Engineer: The target is a DUF2442 domain-containing protein from a Gammaproteobacteria bacterium, possibly just one domain of it.

Target sequence: MDETLIWRQCTDASERPMWCLLERIETSSITCTQGVYVIWHGGDEPETVRVGQAFFQPLAETLEALRGDEEVLAFRANGLFVTWAEVADAHKLDGVERYLGDRLEPLLGRRLAADPIEVNLPWGDE

Starting minibinder: MKSQITILREFFEDDLNDEEFNQFLDFLKANITVKEFKSFIKSGEEGKKALEIYLKEFKKLIQ

Predicted starting complex, target first:
């Protein structure tokens, strides 16, 4: 494990952790600016839809744009979930995104030509 | 397609080590807008030349 990330979650009405719905996150409350994100759908066989990074454009604005992304919205029938994590060192962003792409096999996007940097997955050991 | 960070790193890989690159990124975030940054990255050699103006100012600060 080359980096350990803190994958952000939302809370339910009982203040218990839950994965955020992409449509319902308050992007204005996201304070970290640089990091990675994972979007998946909650169908009978859940799949990772998109993995990406926020580099120069802040993470909040990046996620806001994804809420309007037609390719991502094509999967909305089953619910679209999102999590994100801060990556403080900009030179690690491509490697972290590459690793997540290799492990999660997102339906959208392409693998970056970067050496992977191993991180913990949002779901832990799985 | 190359990521924006890969393009920026390739522009200046002979000028900056990893620590200096992170500091330069912080400098850029404080001195240009997201719109300007995206324009520079898209403009190839002309964008690199624009960013070199900022690199010169940044290097004065770290001397």
């Amino acid at each position: 494990m080359d980096e350990t990330l803190i994958w952000r979650q939302c809370t339910d009405a009982s203040e218990r952790p839950m994965w955020c719905l992409l449509e319902r996150i308050e992007t204005s409350s996201i304070t970290c600016t640089q990091g990675v994100y994972v979007i998946w759908h909650g169908g009978d066989e859940p799949e990772t839809v998109r993995v990406g990074q926020a580099f120069f454009q802040p993470l909040a604005e990046t996620l806001e744009a994804l809420r309007g992304d037609e390719e991502v919205l094509a999967f909305r029938a089953n619910g679209l979930f999102v999590t994100w994590a801060e990556v403080a060192d900009a030179h690690k962003l491509d490697g972290v995104e590459r690793y997540l792409g290799d492990r999660l096999e997102p339906l959208l996007g392409r693998r970056l030509a970067a050496d992977p940097i191993e991180v913990n997955l949002p779901w832990g050991d799985e | 397609m190359k990521s924006q960070i890969t393009i920026l790193r390739e522009f200046f890989e002979d000028d900056l080590n990893d620590e200096e690159f992170n500091q330069f990124l912080d400098f850029l975030k404080a001195n240009i807008t997201v719109k300007e940054f995206k324009s520079f990255i898209k403009s190839g050699e002309e964008g690199k030349k624009a960013l070199e103006i900022y690199l010169k100012e940044f290097k004065k600060l770290i001397q």

How does the binder sit?

Analyst: Every structure and binding effect here is computed rather than measured. The binder's three helices gather around a target loop carrying F55 and F56. Binder residues I5, L8, L25 and F37 meet F55, while L25, L28, K29, I32, V34 and F37 meet F56. Binder K29 also hydrogen-bonds to target Q34 and the F55 backbone. On a nearby target helix, H91 takes a hydrogen bond from binder N22, and D94 takes them from binder S3 and T6.

Engineer: What does Q4Y do? Q4, in the binder's first helix, only grazes target F55.

Analyst: It is predicted to bind worse than the start. The variant has no reliable placement on the target, so contacts can't tell us why. The start remains the working design.

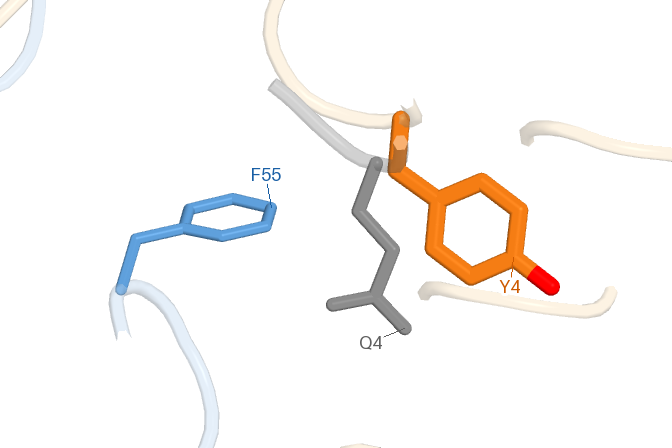
Q4Y near target F55, with the old side chain in gray, the new one in orange and target residues in blue. Here and below, any dashes link polar atoms that lie close in one sampled model; the text goes by what most predictions agree on, which may be fewer bonds.

Engineer: And L25K? That leucine in the second helix rests against target F55 and F56.

Analyst: Binding is predicted to diminish sharply, and no trustworthy pose emerges. Lysine probably brings a charge into a greasy patch, where it would shed water with little in return. L25 stays.

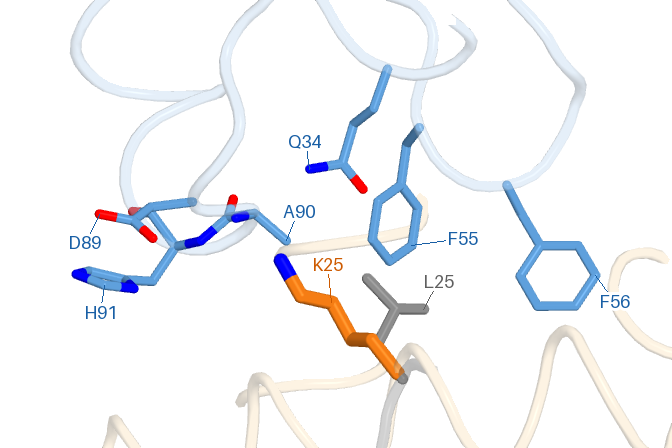
L25K laid onto the earlier design's pose, with target Q34, F55, F56, D89, A90 and H91.

Engineer: K29L is further along that helix, where the lysine lies against target F56 and hydrogen-bonds to Q34 and the F55 backbone.

Analyst: It underperforms in silico, with an uncertain pose. Leucine can offer a nonpolar surface, but its side chain can't donate hydrogen bonds, which is the likely cost. We keep K29.

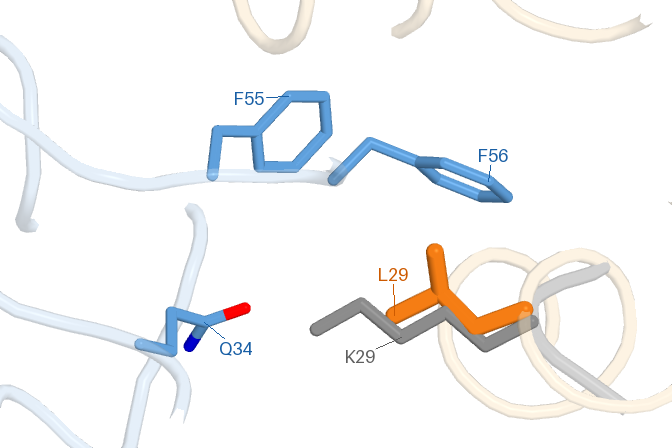
K29L laid onto the earlier design's pose, with target Q34, F55 and F56.

Engineer: What about Q4E with L25F? Q4 skims target F55, and L25 touches both F55 and F56.

Analyst: The pair is expected to enhance affinity greatly, and becomes the working design. E4 only brushes F55 and F56. F25 contacts F55, A90 and H91, and binder K29 now leans on F55 too. Linking the target's loop and helix through a hydrophobic side chain may help, but this step can't divide the credit between the mutations.

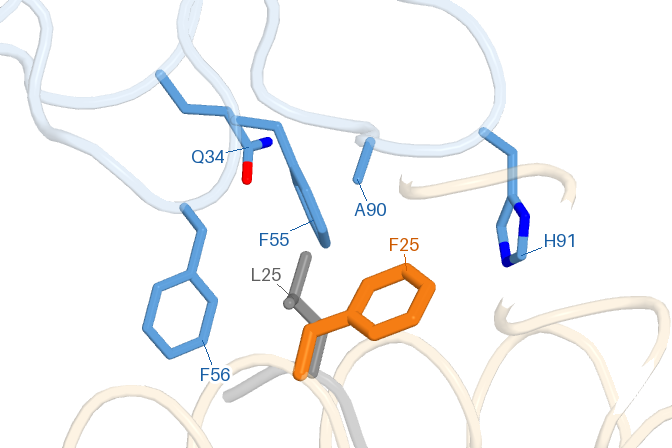
L25F with target Q34, F55, F56, A90 and H91.

Engineer: Next come F21V and L28F, both in the second helix. F21 lies against target H91, and L28 against F56.

Analyst: That is expected to be a much weaker binder, so neither is kept. V21 scarcely reaches H91, while F28 still meets F56. Binder N22 gains contact with D89 and hydrogen bonds to the A90 and H91 backbone, evidently without compensating. Lost cover over H91 or extra bulk beside F56 could be responsible.

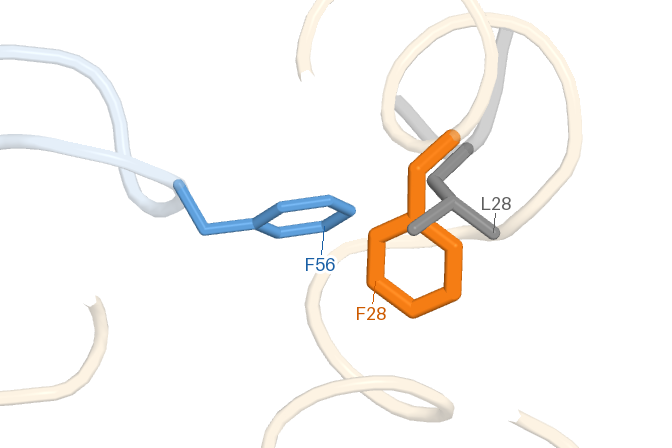
L28F beside target F56.

Engineer: How does I5P fare? In the working design, I5 sits near the start of the first helix and touches target F55 and L93.

Analyst: It is predicted to bind far worse, and I5 stays. P5 meets Q53 and F55 but leaves L93. Binder E4 settles against F55 and N22 bonds to the A90 backbone, while K29 loses its nonpolar contact with F55. The rigid proline may shift the fit unfavorably in this setting, though these mixed changes don't explain so large a drop.

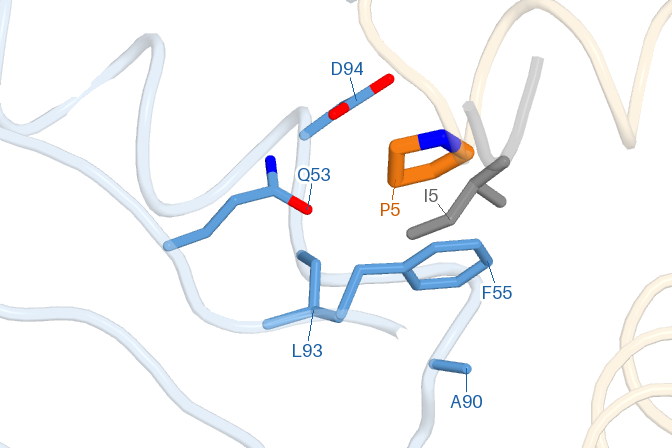
I5P with target Q53, F55, A90, L93 and D94.

Engineer: In the third helix, V34 touches target F56 and Q57, and F37 touches F55 and F56. What happens with V34F and F37Y?

Analyst: Together they underperform badly in silico and are dropped. Both new residues keep the same partners, but binder L28 loses F56. Added bulk may displace it, or the tyrosine hydroxyl may suit the nonpolar pocket poorly. Neither mutation can be singled out.

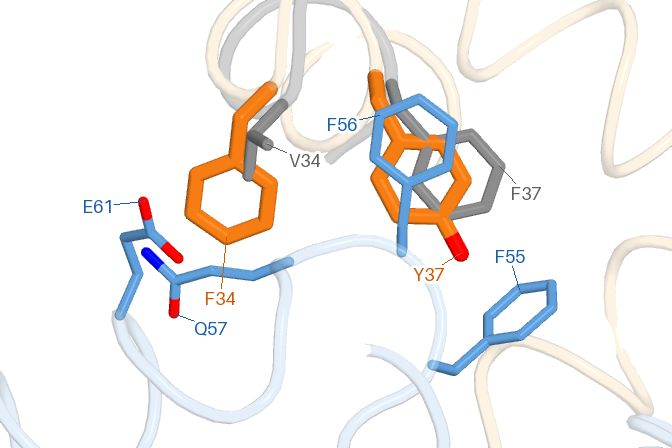
V34F and F37Y with target F55, F56, Q57 and E61.

Engineer: Take K29F. The lysine now lies against both target phenylalanines and still hydrogen-bonds to Q34 and the F55 backbone.

Analyst: Affinity is expected to fall steeply, and the pose is unresolved. An aromatic ring might seem a natural neighbor for F55 and F56, but like leucine it lacks the lysine's amino group. Both results suggest those hydrogen bonds matter, and K29 remains.

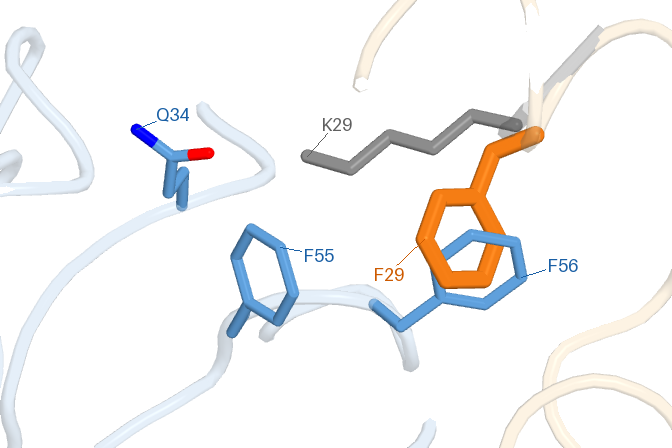
K29F laid onto the earlier design's pose, with target Q34, F55 and F56.

Engineer: M1S changes the binder's first residue, which rests on target R110.

Analyst: Predicted binding is essentially unchanged. S1 makes only glancing contact with R110, R111, L112 and A113, so this end of the chain probably contributes little. The working design keeps M1.

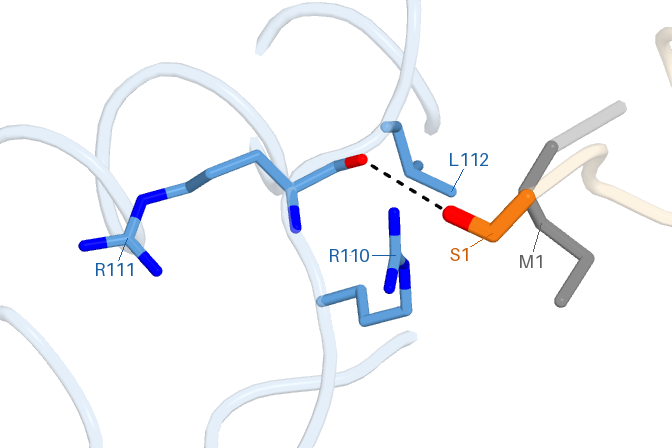
M1S with target R110, R111 and L112.

Engineer: And L8Y, where the first helix presses a leucine against target F55?

Analyst: It is predicted to diminish binding severely, with no dependable pose. A larger ring with a polar tip may not fit between F55 and the binder's own helices. L8 is retained.

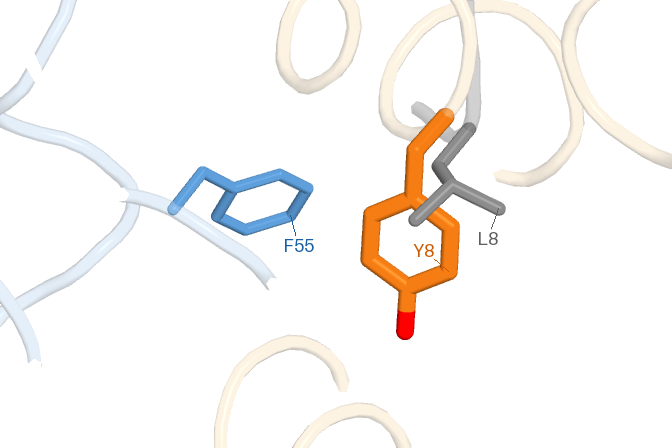
L8Y beside target F55.

Engineer: What does F25V do? F25 contacts target F55, A90 and H91.

Analyst: It outperforms the working design in silico and replaces it. V25 keeps F55 and A90 but gives up H91. Binder E4 gains F55 and I5 gains D94, while L8 and K29 loosen their nonpolar contact with F55. Binder E19 also comes near target D89, an unfavorable pairing of negative charges. Perhaps the smaller side chain lets the binder seat more comfortably while keeping this spot hydrophobic.

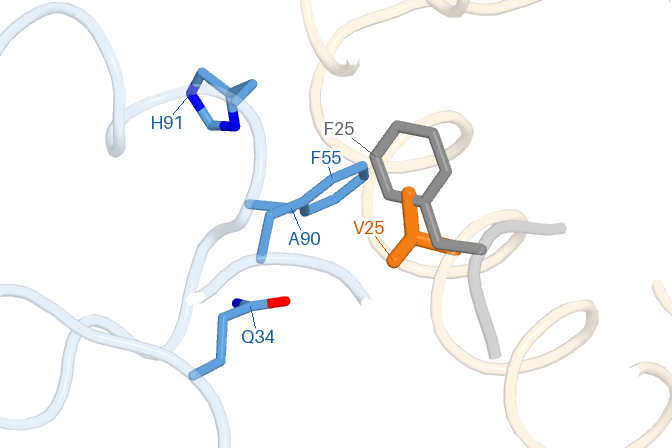
F25V with target Q34, F55, A90 and H91.

Engineer: Now L28F on its own. The leucine sits against target F56.

Analyst: This is expected to reduce affinity greatly, so L28 stays. F28 still meets F56, and binder L8 and K29 regain F55 as E4 loses it. The contacts alone don't explain the drop, but a bulky ring may disturb the fit around F56. It could also account for the earlier result with F21V, although that background differed.

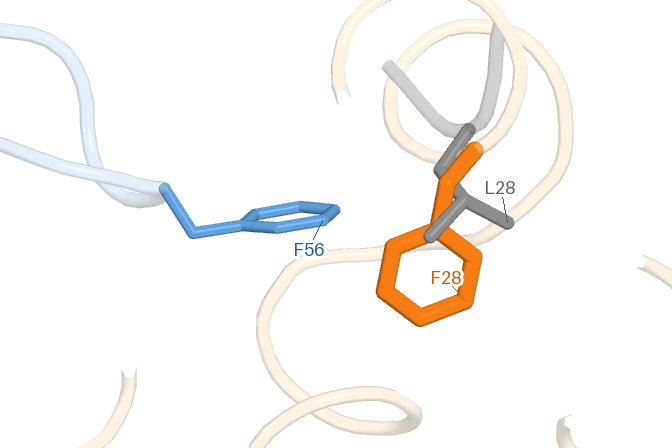
L28F next to target F56.

Engineer: What about L8N with R9V? At this point L8 just grazes target F55, and R9 just grazes H91.

Analyst: The pair is predicted to bind much worse, can't be placed reliably, and is discarded. Asparagine and valine both favor helices less than the residues they replace, and L8 may support the binder's own core. Either mutation could be the cause.

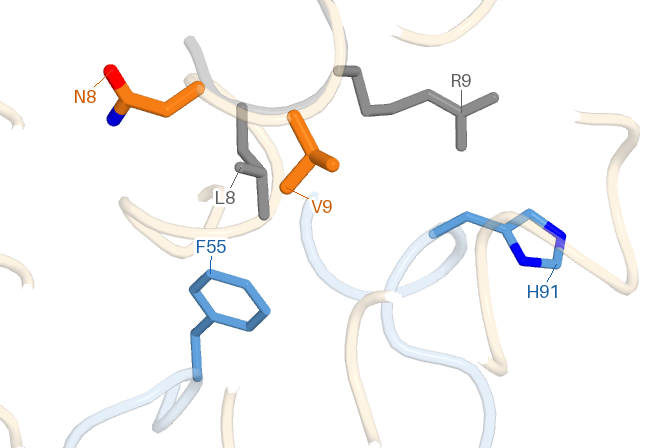
L8N and R9V laid onto the earlier design's pose, with target F55 and H91.

Engineer: Then D18Q and I32W. D18, in the second helix, touches target H91, and I32, in the following loop, touches F56.

Analyst: Expect a far weaker binder from the predictions, again without a credible pose. Tryptophan may be too large beside F56, or losing the aspartate near H91 may matter. The effects can't be separated, and neither mutation carries forward.

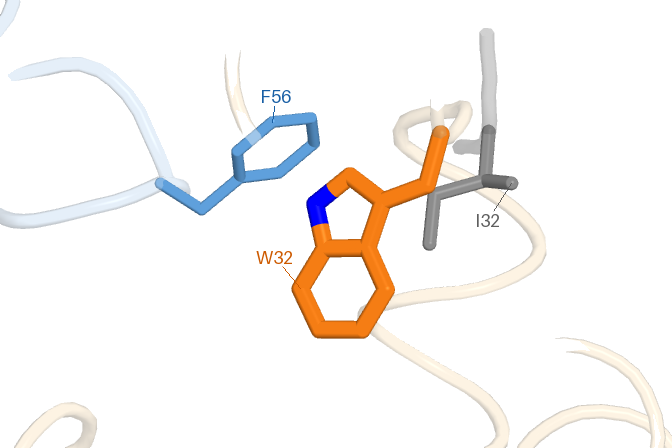
I32W beside target F56.

Engineer: How about E4S? The glutamate now lies against target F55.

Analyst: It is expected to reduce affinity, so E4 stays. S4 hardly reaches F55, and the loss comes even though binder E19 moves away from target D89. Glutamate's carbon chain probably covers the ring better, and its charge suits the start of a helix. That also fits the result with tyrosine, which is large but uncharged.

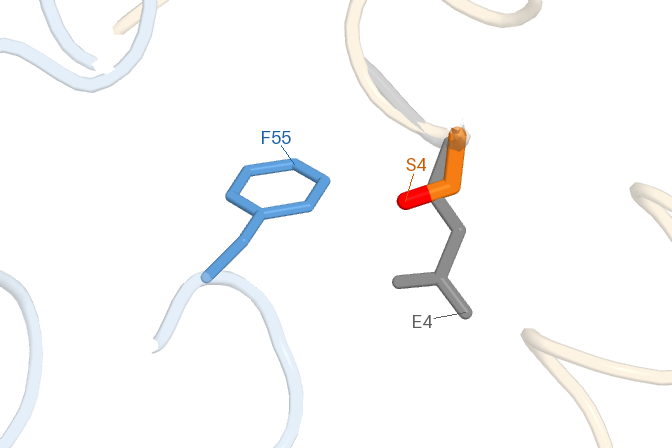
E4S near target F55.

Engineer: What does I5P do with V25 in place? Here I5 touches target F55, L93 and D94.

Analyst: It is predicted to boost binding and becomes the working design. P5 meets Q53, F55 and D94, and binder L8 returns to F55. Proline is often tolerated in a helix's first turn. The only sequence difference from the earlier attempt is valine rather than phenylalanine at 25, so the smaller residue plausibly leaves room for the fit that proline imposes.

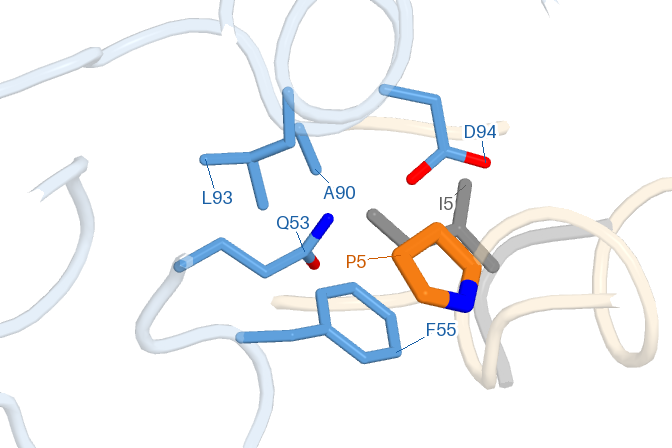
I5P among target Q53, F55, A90, L93 and D94.

Engineer: Which design comes out best overall?

Analyst: That one, with Q4E, I5P and L25V relative to the start. It is predicted to bind far better than the starting design, and its modelled interface is confident.

Final sequence: MKSEPTILREFFEDDLNDEEFNQFVDFLKANITVKEFKSFIKSGEEGKKALEIYLKEFKKLIQ

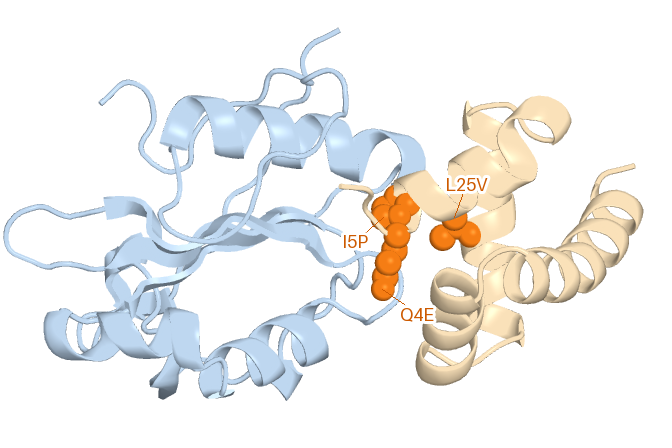
The whole final complex, with the target in pale blue, the binder in pale orange and the side chains that differ from the start as orange spheres.

Engineer: So what does this target want from a binder?

Analyst: The predictions favor a snug, largely nonpolar cradle for target F55 and F56. Binder E4, P5, L8 and V25 cover F55, L28, I32 and V34 cover F56, and F37 meets both. Position 25 does well with a compact hydrophobic residue, and proline at 5 is favored with V25 but not F25. Position 4 prefers glutamate to serine, and position 29 prefers a lysine that can hydrogen-bond to Q34 and the F55 backbone.

On the target's helix, the best model has binder S3 and T6 bonding to D94, F21 covering A90 and H91, and N22 bonding to D89, A90 and H91, though none of these is tested alone. The predictions argue against lysine at 25, hydrophobic replacements at 29, and aromatic rings at 4, 8 and 28. Extra bulk at 32, 34 and 37 is also suspect, but that evidence comes only from paired mutations.